# Redesigning a minibinder for prefoldin subunit 5

The target was prefoldin subunit 5 from Cnidaria.

Target sequence: MAAGEAVELSQLQIPHLENLRSQLEEEVKLLGDSMSQLKIAQQKFGDSKENVKKLINKESGKPILVPLTSSMYVPGTLENTTSVLVNIGTGYFVEKGLKEAEEYFGRKVDLVTKQLELLQPKLIEKHKLRQAVQDMLSAKVQAQVQAQLGAIPAKT

Starting binder: GPPYTVPVELSEGVVVPVKLIAEDLEFISEEEEDGEERKLFRYKDVRFEAVRRKDGIHYHIRVLQ

Here is the predicted structure of the unmutated complex.
Amino acid sequence: MAAGEAVELSQLQIPHLENLRSQLEEEVKLLGDSMSQLKIAQQKFGDSKENVKKLINKESGKPILVPLTSSMYVPGTLENTTSVLVNIGTGYFVEKGLKEAEEYFGRKVDLVTKQLELLQPKLIEKHKLRQAVQDMLSAKVQAQVQAQLGAIPAKT
Amino acid sequence: GPPYTVPVELSEGVVVPVKLIAEDLEFISEEEEDGEERKLFRYKDVRFEAVRRKDGIHYHIRVLQ
């Protein structure tokens, strides 16, 4: 029985609704910023996973252009390697075999994906509540203005 | 002497060895200080250094002014 929640919003005064909206706006912003940072990390780990996957097959010996400036690149080749150096999140690079490195980045993507899945419904819920509060606030402000306008006599 | 192998970061957190094979690539100097190995190169009119730490903490190619 959820009818009591709708009645509770209607019982709040305009200043209380304004404070609640501000609180919800801050919470939505914090969650949104956290999810944006997680999406950036998700993309970066995914890119690293794909780069390692390319090394696993037959990417060794392929030409590569190493950027020096926006318009100048030094040509080179990827060395035939069975391992890469991987930043493990502490500023230390650890040598990992190619398959192990791919799996490491795969686990990082999975971890961030699960964190996003936990946060997304919380953000949606806060958005809906903020919208409900804004709608109630707008209705109460409109009703107050109408009451004030109706009390002013028309004169010529 | 050429060819020169330097560490290159392909993407954030993934470093691989790359063999530089450019004909106009010139090795200028090598310094080692505070566990850091720096090789200075010139490619055409651009000077750059390849930096590697002995402990493997980081690397980068840095263009010099």
């Amino acid at each position: 029985m959820a009818a009591g929640e709708a009645v509770e919003l209607s019982q709040l005064q305009i200043p209380h609704l304004e404070n609640l909206r501000s609180q919800l706006e801050e919470e939505v912003k914090l969650l949104g910023d956290s999810m944006s940072q997680l999406k950036i990390a998700q993309q970066k780990f995914g890119d690293s996973k794909e780069n390692v996957k390319k090394l696993i097959n037959k990417e060794s010996g392929k030409p590569i252009l190493v950027p020096l400036t926006s318009s100048m690149y030094v040509p080179g080749t990827l060395e035939n390697t069975t391992s890469v150096l991987v930043n493990i999140g502490t500023g230390y690079f650890v040598e990992k075999g190619l398959k192990e490195a791919e799996e490491y980045f795969g686990r990082k993507v999975d971890l961030v994906t699960k964190q996003l899945e936990l946060l997304q419904p919380k953000l949606i819920e806060k958005h809906k509540l903020r919208q409900a509060v804004q709608d109630m606030l707008s209705a109460k402000v409109q009703a107050q203005v109408q009451a004030q306008l109706g009390a002013i006599p028309a004169k010529t | 002497g050429p060819p020169y192998t330097v560490p290159v970061e392909l993407s954030e957190g993934v470093v691989v060895p790359v063999k530089l094979i450019a004909e106009d690539l010139e090795f200028i100097s090598e310094e080692e200080e505070d566990g850091e190995e720096r090789k200075l190169f010139r490619y055409k009119d651009v000077r750059f250094e390849a930096v590697r730490r002995k402990d493997g903490i980081h690397y980068h190619i840095r263009v010099l002014q």

Every structure and effect described here was computed by prediction, and none was measured.

## Design 1: R47I, V51A and G56D

This variant was predicted to bind less tightly than the parent sequence. The binder's Arg47 and Val51 had no lasting target contacts, and its loop residue Gly56 only grazed the target's Phe93. The variant could not be placed reliably, and those sparse contacts did not explain why.

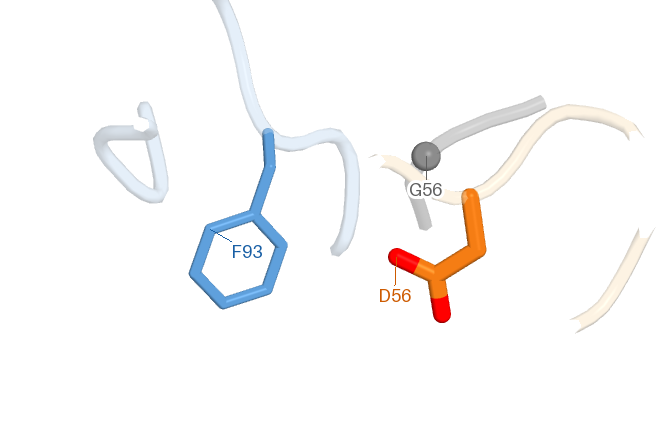
G56D overlaid on the parent's pose near the target's Phe93, with the old residue gray, the new one orange and the target blue. Only one of the repeated predictions is pictured each time, with dashes for its possible hydrogen bonds; the text counts only contacts that most of the models share.

## Design 2: E37T, K54S and I57S

With these replacements, predicted affinity stayed about where it was. Binder positions 37 and 54 remained out of steady contact. In a binder loop, Ile57 had brushed the target's Gly91 and Phe93, whereas the smaller Ser57 rested against Tyr92. The parent sequence was kept.

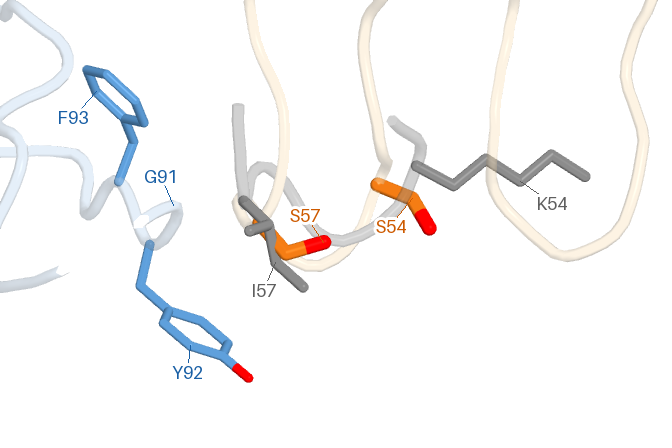
I57S and K54S, with the target's Gly91, Tyr92 and Phe93.

## Design 3: V14K, K19R, A22S and H58N

My read on this set was a probable large loss in affinity. No dependable complex emerged. Val14, on the binder's second strand, had nestled among the target's Ser48, Val52, Val84 and Phe105. Burying a charged lysine in that mostly hydrophobic pocket was a plausible cause, though three other residues also changed.

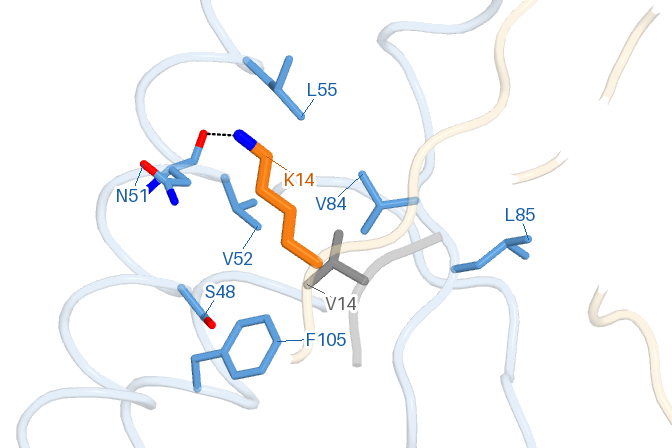
V14K with target residues including Val52, Val84 and Phe105.

## Design 4: V18K, L20V and I61L

These replacements likely disfavored complex formation strongly. On the binder's second strand, Val18 had touched the target's Ile64 and Gly76, and Leu20 had met Val74. The variant's position was uncertain, but adding charge and shortening a side chain may both have spoiled this nonpolar surface.

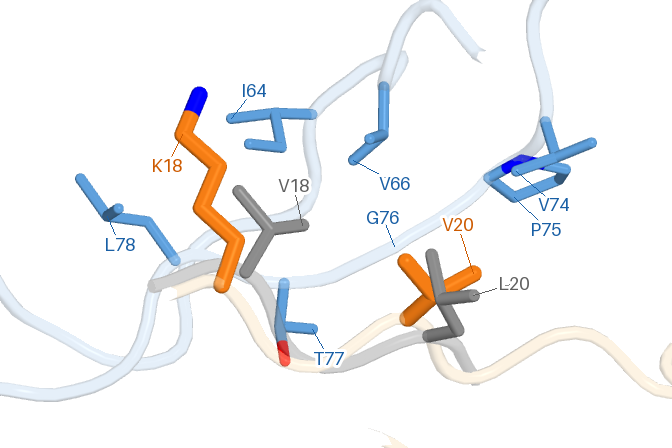
V18K and L20V near the target's Ile64, Val74 and Gly76.

## Design 5: V14F, A22M and F48K

With these in place, the binder fell far below the parent sequence in predicted binding, and had no reliable pose. Phenylalanine may have been too bulky for the pocket around the binder's Val14. F48K also put a charge where an aromatic ring had covered the target's Leu68.

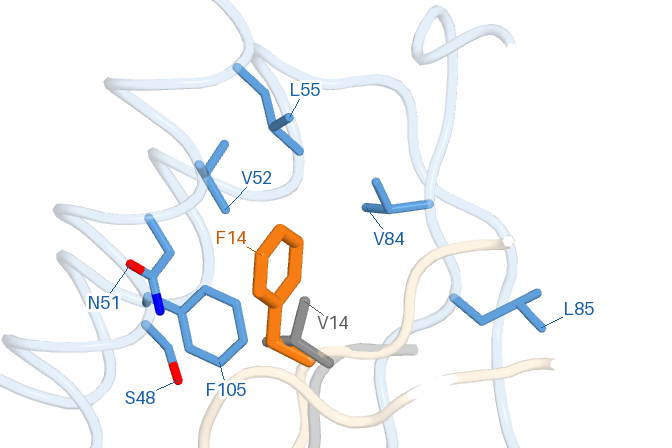
V14F among the target's Ser48, Val52, Val84 and Phe105.

## Design 6: E12N, P17M, I21V and V63D

This variant was expected to bind less tightly than the parent sequence. It lacked a trustworthy pose. E12N removed the charge that had paired with the target's Lys44, and P17M altered a strand residue beside the target's Glu79. V63D placed an acid where valine had met the target's hydrophobic Leu68, a plausible but unisolated penalty.

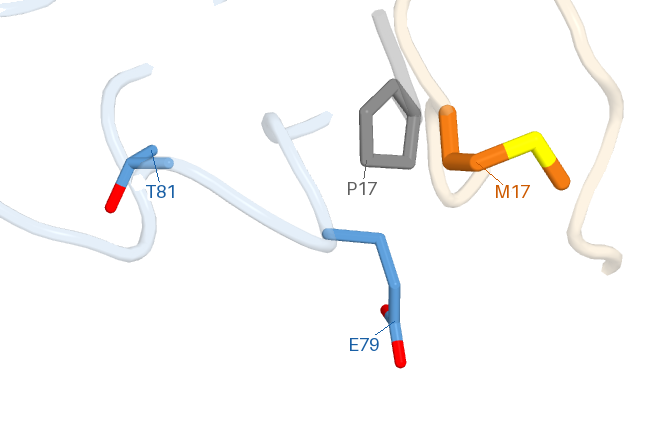
P17M beside the target's Glu79 and Thr81.

## Design 7: E12P, K19R, I57S and V63A

With these four replacements, predicted affinity rose. The binder's Pro12 gave up glutamate's salt bridge to the target's Lys44, yet still touched that residue and kept the backbone hydrogen bond to Ser48. Arg19 preserved lysine's contacts, while Ala63 only skimmed the target's Leu68.

The binder's Ser57 again met the target's Tyr92, and now its neighbors Asp55 and Gly56 formed backbone hydrogen bonds with Tyr92 and Phe93. This loop anchoring may have helped, although I57S had brought no gain in design 2. Design 7 became the parent sequence.

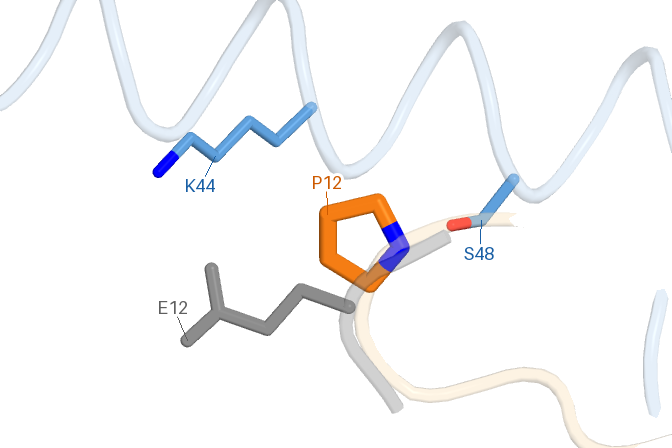
E12P next to the target's Lys44 and Ser48.

## Design 8: V16A, R19K, I21L and A63V

I read this combination as a probable loss in affinity. The binder's Val16 had sat against the target's Leu78 and Val84, which alanine could hardly reach, perhaps leaving a hydrophobic gap. Lys19 and Leu21 kept their backbone bonds and Val63 regained the target's Leu68, but the binder's Asp55 lost its bond to Tyr92.

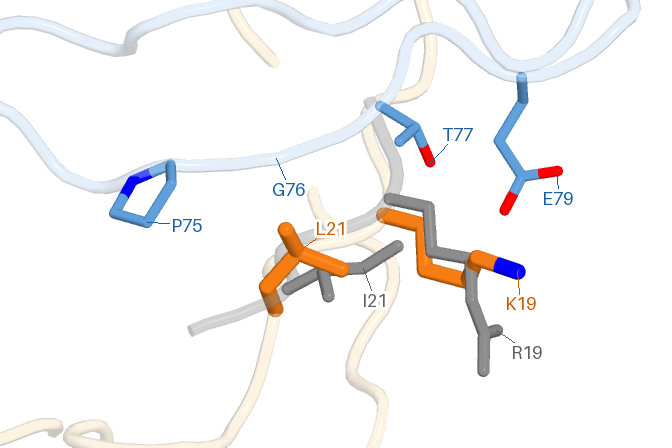
R19K and I21L along the target's Pro75, Gly76, Thr77 and Glu79.

## Design 9: T5I, V16I and P17F

This trio likely favored complex formation. The binder's Ile5 stayed against the target's Glu79 without threonine's hydrogen bond, and Ile16 offered a larger hydrophobic side chain to Leu78 and Val84. Phe17 kept proline's backbone bond to Glu79 while its ring reached the target's Leu85.

The binder's Arg19 also gained a salt bridge with Glu79. Better hydrophobic coverage and this charge pair may have shared the credit. Design 9 became the parent sequence.

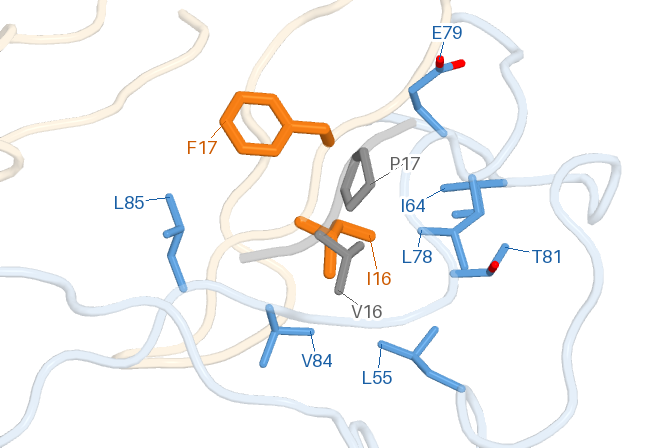
P17F and V16I with target residues including Leu78, Glu79, Val84 and Leu85.

## Design 10: P12S, F17E, I21L and S57D

Carrying these replacements, the binder was predicted to underperform the parent sequence badly. Its placement was unresolved. F17E exchanged the ring lying on the target's Leu85 for an acid near Glu79, which may have cost packing and added repulsion. S57D also charged the binder loop beside the target's Tyr92.

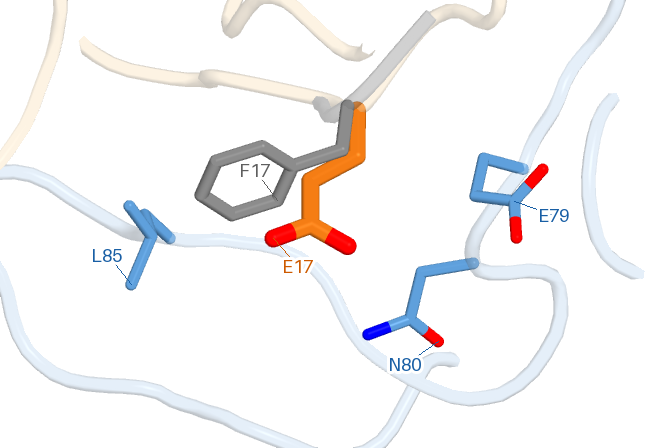
F17E near the target's Glu79, Asn80 and Leu85.

## Design 11: V14D, V15A, F17Y and I61L

This variant was predicted to bind far less tightly than the parent sequence, with no convincing arrangement on the target. Like lysine and phenylalanine, aspartate at binder position 14 accompanied a large loss, suggesting that the pocket preferred something small and nonpolar. V15A also trimmed a side chain that had covered the target's Leu85 and Phe93.

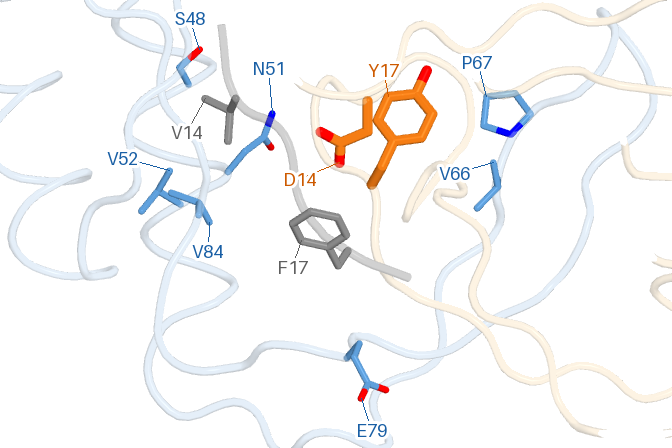
V14D and F17Y overlaid on the parent's pose, with target residues including Val52, Glu79 and Val84.

## Design 12: R19K, S57D and A63V

With these replacements, computed affinity fell sharply. The binder's Lys19 held the backbone bond to the target's Thr77 but lost arginine's salt bridge to Glu79. Asp57 left the target's Tyr92, and the binder's Gly56 lost its bond to Phe93. Val63's renewed contact with the target's Leu68 apparently could not compensate.

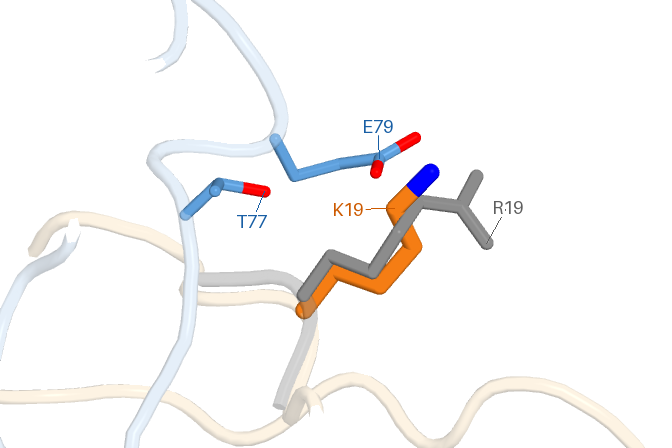
R19K beside the target's Thr77 and Glu79.

## Design 13: L10I, S11R and F48W

My read here was a probable steep drop in affinity. The binder's Leu10 and Ser11 had faced a target helix, with leucine against Asn51 and Leu55 and serine hydrogen-bonded to Ser48. No reliable complex was obtained, but arginine may have crowded that helix, or tryptophan the target's Leu68.

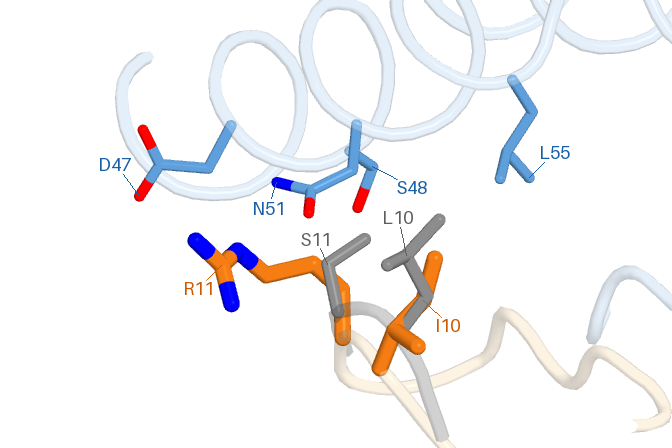
S11R and L10I facing the target's Asp47, Ser48, Asn51 and Leu55.

## Design 14: I16L, D55E, Y59S and I61L

This set likely disfavored complex formation. The binder's Leu16 traded the target's Val84 for Leu55, and Leu61 reached Leu68. Meanwhile Glu55 slipped off the target's Tyr92, and Ser59 lost the contacts tyrosine had made with Leu85 and Phe93. Uncovering that hydrophobic patch seemed a reasonable explanation.

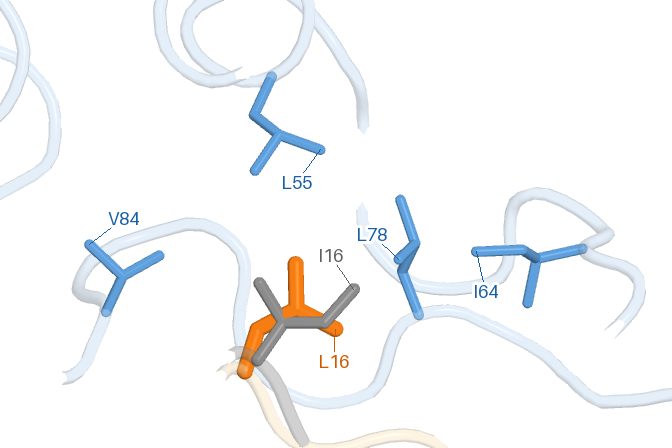
I16L among the target's Leu55, Ile64, Leu78 and Val84.

## Design 15: L10I, S11Q and R19S

With these in place, the binder trailed the parent sequence by a wide predicted margin. Its Ile10 only grazed the target's Asn51 and Leu55, while Gln11 lay against the helix without serine's hydrogen bond. Ser19 kept its backbone bond but lost the salt bridge to the target's Glu79. Looser helix packing and the missing charge pair may both have mattered.

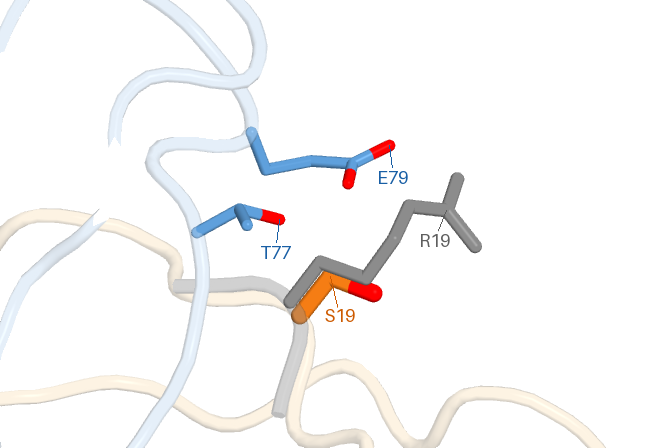
R19S near the target's Thr77 and Glu79.

## Design 16: S11A, I21T and I61L

This variant was expected to bind more tightly than the parent sequence. The binder's Ala11 gave up a hydrogen bond but fitted against the target's Ser48 and Asn51. Thr21 kept the backbone pairing with the target's Pro75, added a hydrogen bond from its hydroxyl to that backbone, and touched Gly76.

The binder's Leu61 settled on the target's Leu68, which isoleucine had only brushed. I61L had also appeared in three weaker designs, so its own contribution remained unclear. Design 16 became the parent sequence.

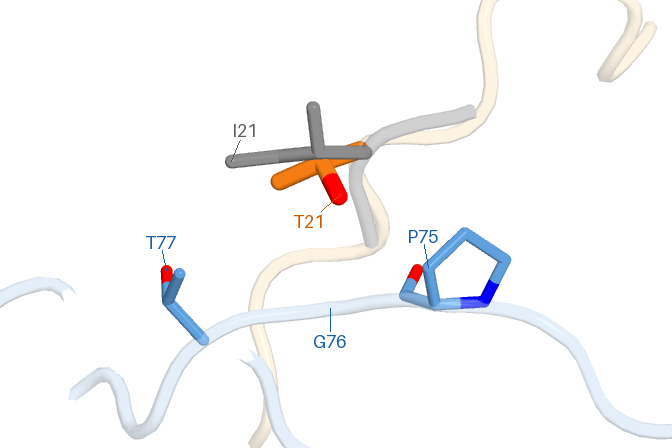
I21T alongside the target's Pro75, Gly76 and Thr77.

## Design 17: A11Q, Y43R, F48K and Y59W

With these replacements, predicted affinity dropped a long way, and the pose became uncertain. The binder's Tyr43 had covered the target's Leu68, Met72 and Val74, with its Phe48 also on Leu68. Two positive charges probably suited this greasy surface poorly, though positions 11 and 59 grew bulkier too.

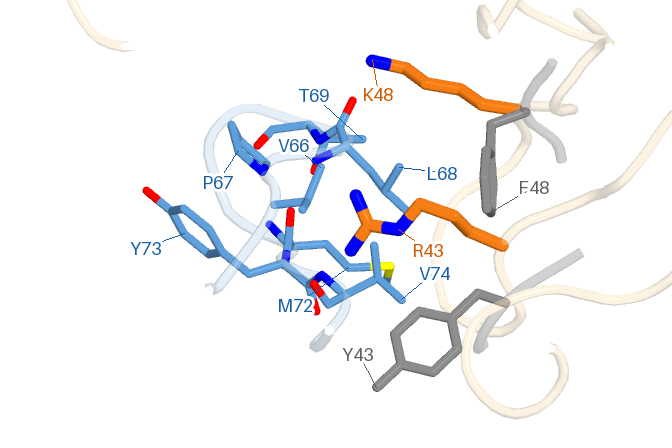
Y43R and F48K overlaid on the parent's pose, with target residues including Leu68, Met72 and Val74.

## The final sequence and what the target wants

Design 16 was the best overall, predicted to bind far better than the starting binder through a confidently modelled interface. It carried T5I, S11A, E12P, V16I, P17F, K19R, I21T, I57S, I61L and V63A.

Final binder: GPPYIVPVELAPGVVIFVRLTAEDLEFISEEEEDGEERKLFRYKDVRFEAVRRKDGSHYHLRALQ

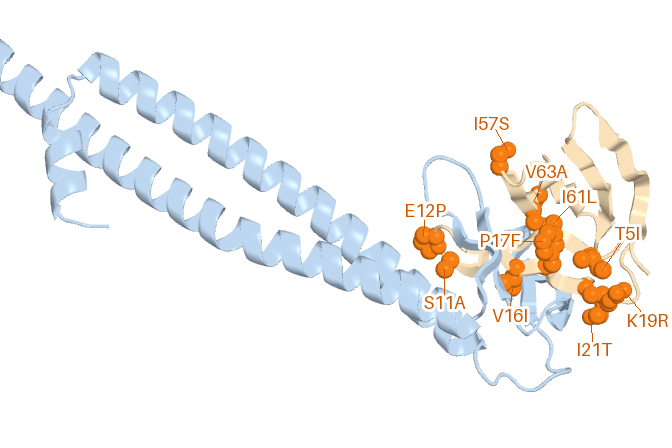
The final complex, with the target pale blue, the binder pale orange and side chains that differ from the start as orange spheres.

The predictions favored a binder whose residues 13 to 21 formed backbone hydrogen bonds with the target's Asn87, Leu85, Glu79, Thr77 and Pro75. Along that stretch, they favored compact valine at 14, hydrophobic side chains at 15 through 18 and at 20, arginine at 19 facing the target's Glu79, and threonine at 21. Against the target's helix, the binder did best with leucine at 10, a small residue at 11 and proline at 12.

On the flanks, the predictions favored the binder's Tyr43, Phe48 and Leu61 over the target's Leu68, its Tyr59 over Leu85 and Phe93, and its Ser57 beside Tyr92. They argued against charge or bulk at binder position 14, charges at 18, 43 and 48, acids at 17 and 57, and shrinking the side chains at 15, 16 or 59. Because replacements always came in groups, each of these preferences remained an inference.